Researcher: The target is the enterobacterial superoxide response regulator SoxS: MSHQQIVQTLIEWIDEHIDQPLNIDVVARKSGYSKWYLQRMFRQVMHQTLGDYIRQRRLSMAAVELRTTQRPIFDIAMDLGYVSQQTFSRVFRREFDRTPSDYRHQISA

The starting minibinder is: NYDDLYFGEDDDLIFRLMIRFLSSPRGFRKLRRISRRFLGDDVDEIFDGVPPGSPEYDEAADELFDRLRRLARRDRRAFRRFVRELLN

The two are predicted to dock like this:
Amino acid sequence: MSHQQIVQTLIEWIDEHIDQPLNIDVVARKSGYSKWYLQRMFRQVMHQTLGDYIRQRRLSMAAVELRTTQRPIFDIAMDLGYVSQQTFSRVFRREFDRTPSDYRHQISA
Amino acid sequence: NYDDLYFGEDDDLIFRLMIRFLSSPRGFRKLRRISRRFLGDDVDEIFDGVPPGSPEYDEAADELFDRLRRLARRDRRAFRRFVRELLN
Repeated sequence: MSHQQIVQTLIEWIDEHIDQPLNIDVVARKSGYSKWYLQRMFRQVMHQTLGDYIRQRRLSMAAVELRTTQRPIFDIAMDLGYVSQQTFSRVFRREFDRTPSDYRHQISA
Repeated sequence: NYDDLYFGEDDDLIFRLMIRFLSSPRGFRKLRRISRRFLGDDVDEIFDGVPPGSPEYDEAADELFDRLRRLARRDRRAFRRFVRELLN
């Protein structure tokens, strides 16, 4: 199996489990690879760390939920593992340049 | 903690440092020398008799990663000195 095929399979698994606790120990155990080998392979293929990928995917999911549901922002933040809505809002604003509330209520073009 | 759920910033930093310094014989020697100062002389035993590119090398690298991770959590000031000396 090529590194690209292995990473693609891993990404699919991560996406299926993105709403659960994920850390390098969990992902390595699932893949059957050492943590070191896994991270090297992932960086080689994706040009970013595994942690960066997971963070970006979770924020993208939050953005979709904000636009497509009326779920309380607090519940969205808790489901993504944030300790508080305030922490979630800071991270979200850093990525999307606006608060979750502003993002939810803005009409794109 | 949010960082623990997303592979913490220390984990990413340690991984980037290990990639950089394990990529060459000179870098490997420096990483081992500096790691001995902060983790103790038994850090050399991790790679003793371990060929580069072997599965045993990957396990040795995992052990070093885990030790540096524990240093960062146990003694933040020492970990910052380790990083500063490694990059010097």

Where do they meet?

Modeller: Every structure and binding outcome here comes from computation, not measurement. The binder's first and fourth helices surround target Trp36, in a helical stretch that also presents Lys35, Gln39, Arg40 and Arg43. The binder's N-terminal loop lays Phe7 against target Asn23, Ile24, Leu50, Gly51 and Ile54. Each mutant is built on and compared with the reference, the best design so far.

Researcher: What does Asp62Pro do in the binder's fourth helix?

Modeller: The modelled interaction gets weaker. Asp62 rests against target Ser34 and Lys35 and hydrogen-bonds to the backbone of Lys35 and Trp36. The mutant has no reliable placement, probably because proline cannot make those bonds and strains the helix.

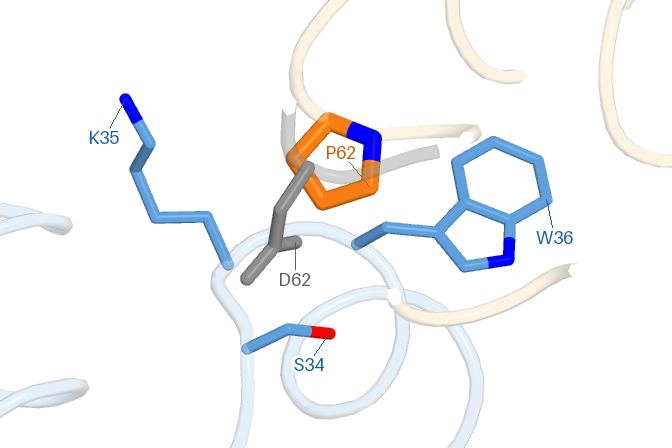
Asp62Pro beside target Ser34, Lys35 and Trp36, with the old side chain gray, the new one orange and target residues blue. Throughout, dashed lines are the polar contacts of just the one model drawn; the text counts only contacts that most of the models share.

Researcher: And Ile19Arg, in the first helix?

Modeller: It is a poorer predicted binder. Ile19 packs against target Trp36 and Arg43, whereas the arginine version docks uncertainly. Repulsion from target Arg40 and Arg43 is a plausible cause.

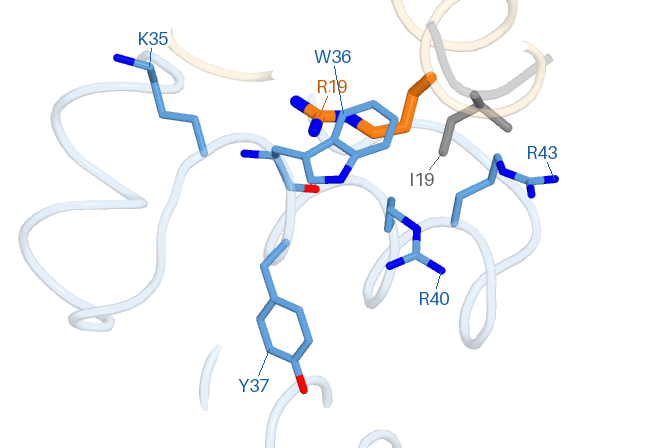
Ile19Arg, laid onto the earlier pose, with target Lys35, Trp36, Tyr37, Arg40 and Arg43.

Researcher: What about Asp58Tyr, in the fourth helix?

Modeller: This weakens the modelled interaction. Asp58 lies against target Trp36, and with tyrosine no clear binding arrangement emerges. The ring may be too bulky there.

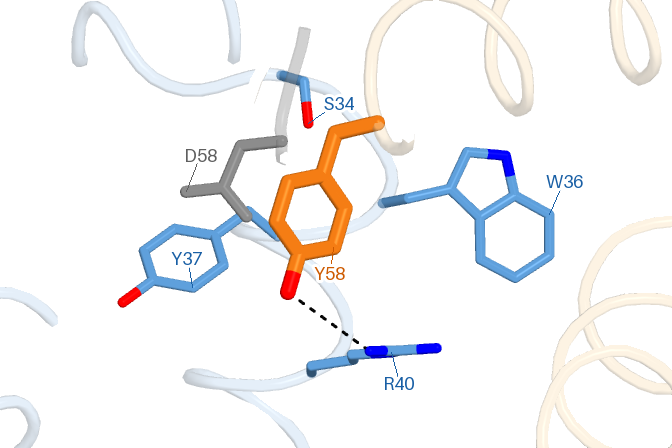
Asp58Tyr with target Ser34, Trp36, Tyr37 and Arg40.

Researcher: How does Phe15Val fare in the first helix?

Modeller: Predicted binding is about the same. Phe15 touches target Trp36 and Gln39, while valine keeps only Gln39. Binder Asp12 also trades its contact with target Thr49 for a salt bridge to Arg55, which may compensate. The starting design remains the reference.

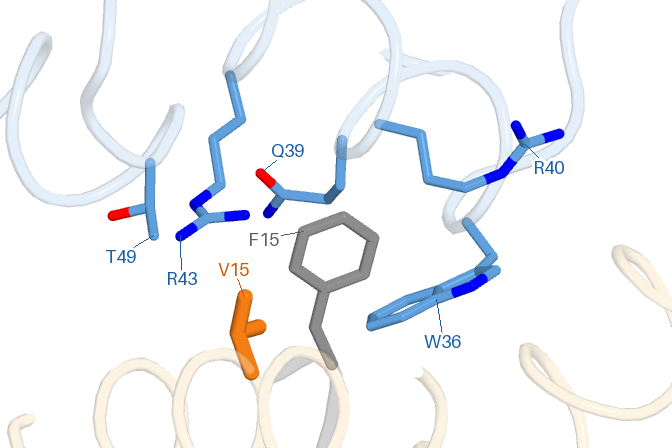
Phe15Val with target Trp36, Gln39, Arg40, Arg43 and Thr49.

Researcher: Suppose Asn1Ala + Asp62Pro?

Modeller: The pair makes a poorer predicted binder, with no dependable pose. Asn1, at the binder's tip, only grazes target Val83. The proline is harmful by itself, so it probably accounts for the result.

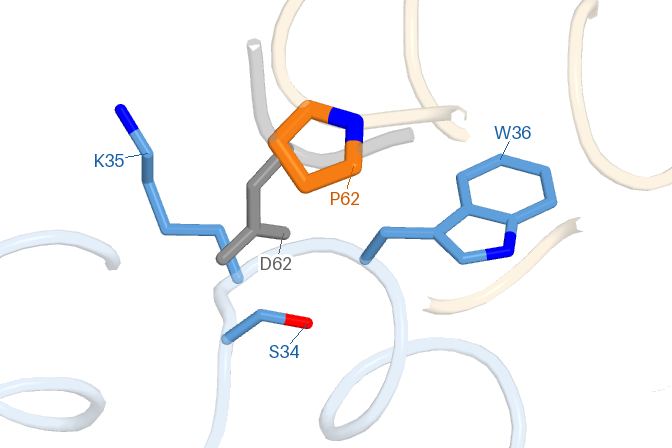
Asp62Pro in the double mutant, with target Ser34, Lys35 and Trp36.

Researcher: And Tyr6Ala + Asp62Leu?

Modeller: The modelled interaction gets much weaker, and the binder's position becomes uncertain. Alanine removes the loop ring that leans on target Arg55, and leucine cannot reproduce Asp62's hydrogen bonds to the target backbone. Either loss could matter.

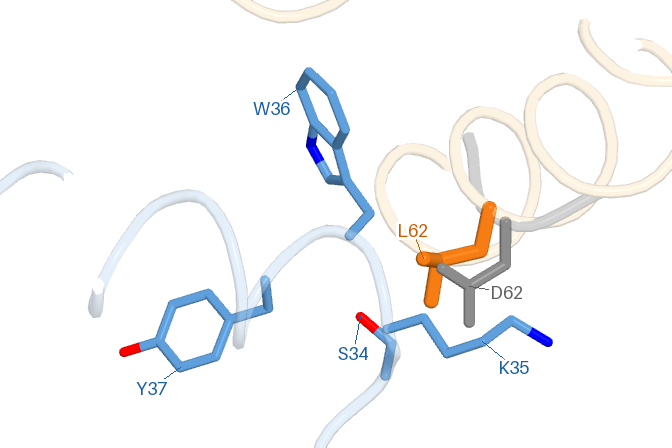
Asp62Leu, laid onto the earlier pose, with target Ser34, Lys35, Trp36 and Tyr37.

Researcher: What happens with Phe15Arg?

Modeller: It gives a poorer predicted binder that cannot be placed with confidence. A ring against target Trp36 and Gln39 becomes a positive charge near Arg40 and Arg43. Since valine is tolerated, the charge is a likelier problem than the missing ring.

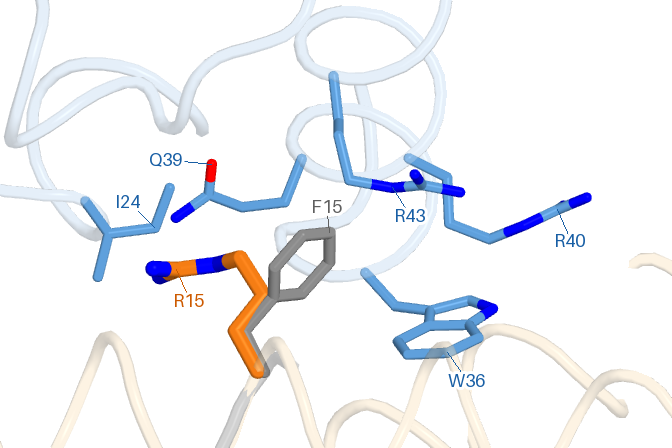
Phe15Arg, laid onto the earlier pose, with target Ile24, Trp36, Gln39, Arg40 and Arg43.

Researcher: And Ile19Val?

Modeller: The modelled interaction is essentially unchanged, though the binder shifts. Valine keeps target Trp36 and touches Gln39 instead of Arg43. Binder Asp58 and Asp62 gain polar bonds to target Ser34, Lys35 and Trp36, while binder Leu22 leaves Trp36. Gains and losses seem to cancel, and the reference stays.

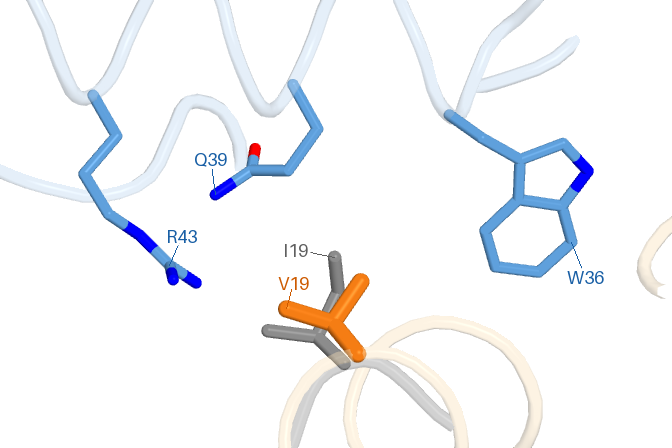
Ile19Val, with the old binder laid onto the new pose, beside target Trp36, Gln39 and Arg43.

Researcher: What does Arg16Glu do in the first helix?

Modeller: The modelled interaction gets stronger. Arg16 merely brushes target Thr49 and Asp52. Glutamate packs against Thr49 and Arg43 and forms a salt bridge with the latter, so the reversed charge appears to suit this basic patch. This mutant becomes the reference.

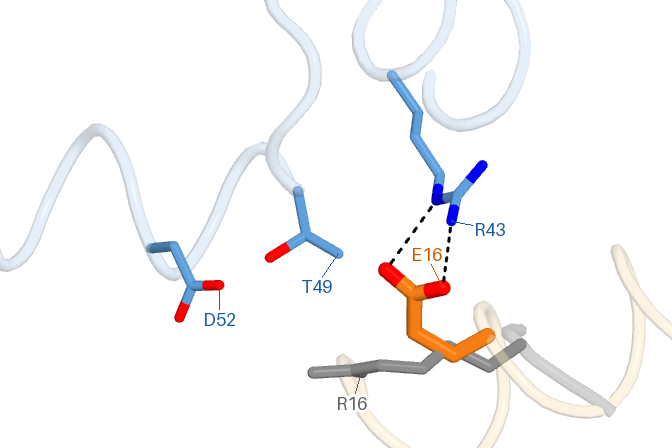
Arg16Glu with target Arg43, Thr49 and Asp52.

Researcher: How about Met18Ile + Asp58Phe?

Modeller: That is a far poorer predicted binder, lacking a trustworthy pose. Both original residues touch target Trp36, from different binder helices. The result echoes tyrosine at 58, suggesting that rings fit badly there, but the branched isoleucine may contribute.

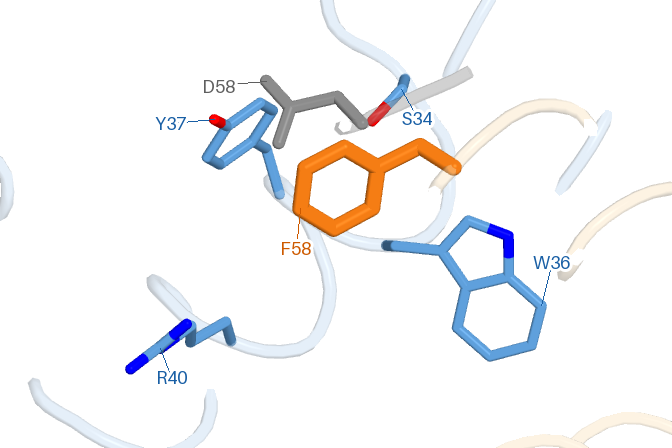
Asp58Phe in the double mutant, with target Ser34, Trp36, Tyr37 and Arg40.

Researcher: And Ile19Tyr?

Modeller: It is a better predicted binder. Where isoleucine meets target Trp36 and Arg43, tyrosine lies against Arg40, Arg43 and Gln44. An aromatic ring can pack along arginine side chains and interact favorably with their charge, which may explain the gain. Tyr19 joins Glu16 in the reference.

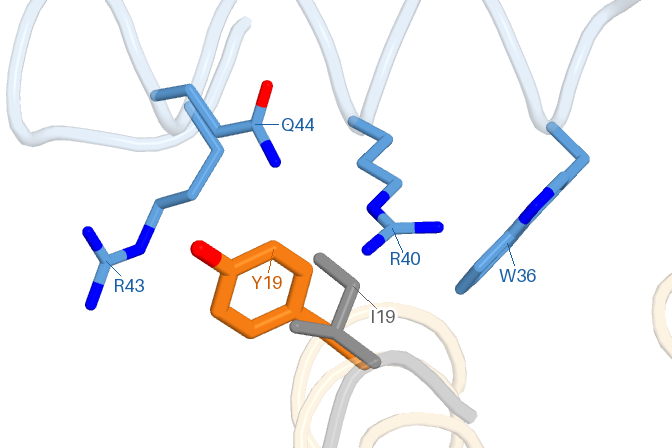
Ile19Tyr with target Trp36, Arg40, Arg43 and Gln44.

Researcher: What comes of Phe15Ala + Glu16Asp?

Modeller: A much weaker modelled interaction. In this reference, Phe15 contacts target Trp36, Gln39, Arg40, Arg43 and Thr49, while alanine scarcely reaches the surface. Asp16 only skims Arg43, losing the salt bridge and the Thr49 contact. Binder Tyr19 picks up Trp36, apparently too little to compensate.

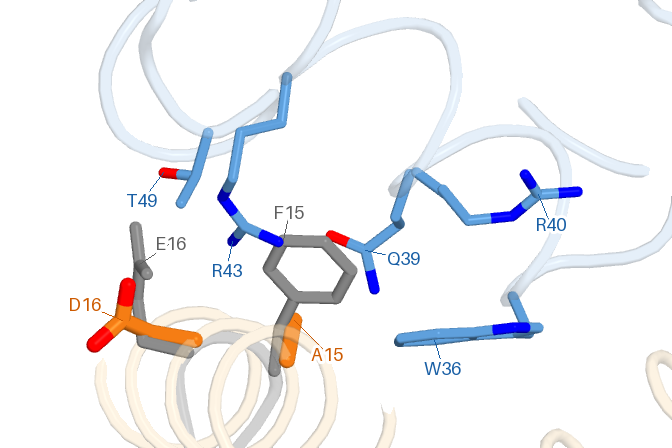
Phe15Ala + Glu16Asp with target Trp36, Gln39, Arg40, Arg43 and Thr49.

Researcher: And Glu16Asp alone?

Modeller: Predicted binding holds about level. Aspartate gives up target Thr49 but keeps the Arg43 salt bridge, and binder Asp12 gains a hydrogen bond to the backbone of target Asp52. This points to Phe15Ala as the main liability in the preceding pair. The reference keeps Glu16.

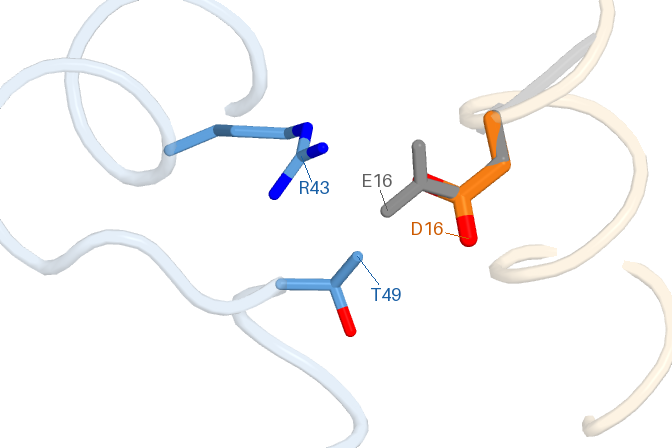
Glu16Asp with target Arg43 and Thr49.

Researcher: What about Asp12Arg + Phe15His, both in the first helix?

Modeller: The mutant is a much poorer predicted binder, with no convincing placement. Asp12 sits near the like-charged target Asp52 but bridges to Arg55, which arginine would repel. Histidine is smaller and more polar than the well-packed Phe15. Their effects cannot be separated.

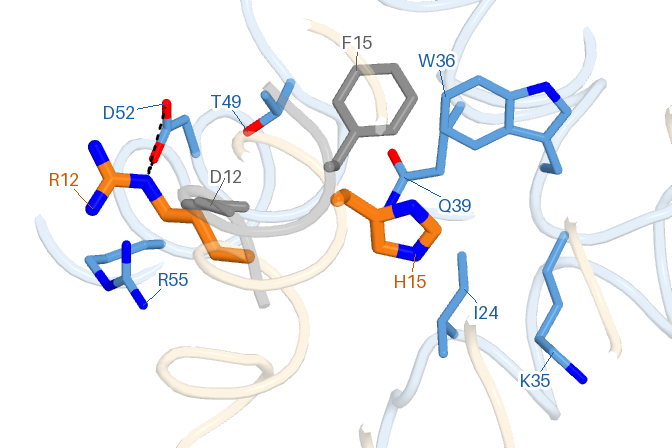
Asp12Arg + Phe15His with target Ile24, Lys35, Trp36, Gln39, Thr49, Asp52 and Arg55.

Researcher: And Leu5Arg + Asp12Asn?

Modeller: Together they strengthen the modelled interaction. In the binder's loop, Leu5 touches target Gly81 and makes a backbone hydrogen bond to Arg58. Arg5 instead rests on target Pro21 and pairs backbone to backbone with Leu22 and Asn23, while binder Tyr6 gains target Gln20, Pro21 and Arg58. Neutral Asn12 gives up the Arg55 salt bridge, but removes the like-charge pairing with target Asp52 and hydrogen-bonds to it and Thr49. Either substitution could be responsible, and both enter the reference.

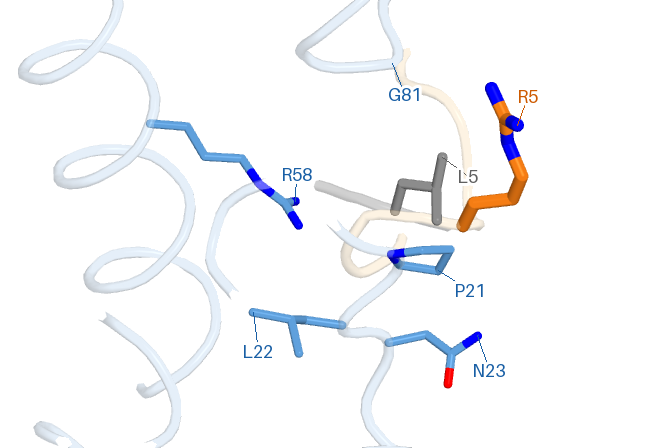
Leu5Arg with target Pro21, Leu22, Asn23, Arg58 and Gly81.

Researcher: What does Tyr6Arg + Phe7Met do to that loop?

Modeller: The modelled interaction gets weaker, and the binder moves. Tyr6 nestles among target Gln20, Pro21, Arg58, Leu80 and Gly81, whereas arginine just brushes Val83. Methionine makes no lasting contact in place of Phe7's packing around target Ile24, Leu50 and Ile54. Binder Asn12 also loses its bonds to Thr49 and Asp52. The rings probably anchor the loop, though their separate shares are unknown.

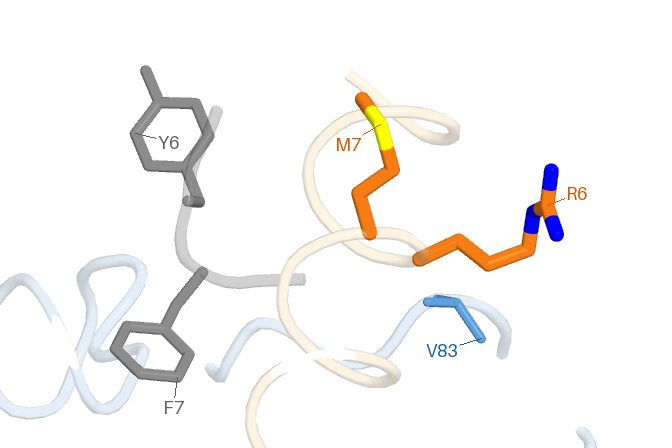
Tyr6Arg + Phe7Met, with the old binder laid onto the new pose, near target Val83.

Researcher: And Tyr19Met?

Modeller: It yields a far poorer predicted binder. Tyrosine covers target Arg40 and Arg43, while methionine touches Trp36 and Arg40. Binder Phe15 also loses Arg43, and binder Asp58 loses a hydrogen bond to Trp36. A flexible chain seems unable to replace the ring's support for these contacts.

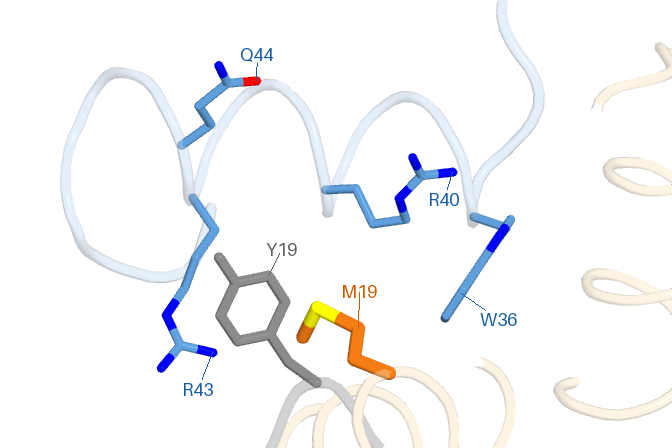
Tyr19Met with target Trp36, Arg40, Arg43 and Gln44.

Researcher: Which design is best overall?

Modeller: The one carrying Leu5Arg + Asp12Asn + Arg16Glu + Ile19Tyr. It is a far better predicted binder than the start, with a confidently modelled interface: NYDDRYFGEDDNLIFELMYRFLSSPRGFRKLRRISRRFLGDDVDEIFDGVPPGSPEYDEAADELFDRLRRLARRDRRAFRRFVRELLN

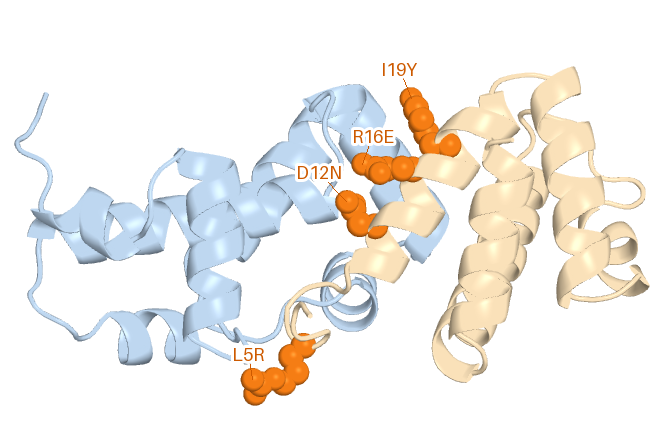
The final complex, with the target pale blue, the binder pale orange and the substituted side chains as orange spheres.

Researcher: So what does this target want from a binder?

Modeller: The predictions favor enclosing target Trp36 with binder Phe15, Met18, Leu22, Asp58, Ala61 and Asp62. Position 15 needs some hydrophobic bulk, and Asp62 supplies hydrogen bonds to the target backbone. Tyrosine at 19 suits target Arg40 and Arg43. Either acid serves at 16, although the Arg43 salt bridge is absent from the final model, so that bond may not be the whole explanation.

In the loop, they favor the rings of Tyr6 and Phe7, with Arg5 accompanied by neutral Asn12 in the first helix. Binder Asp66 and Arg69 pair with target Lys35 and Asp25, though no mutant tests them. The predictions argue against arginine at 15, 16 or 19, methionine at 19, rings at 58, proline at 62 and removing both loop aromatics.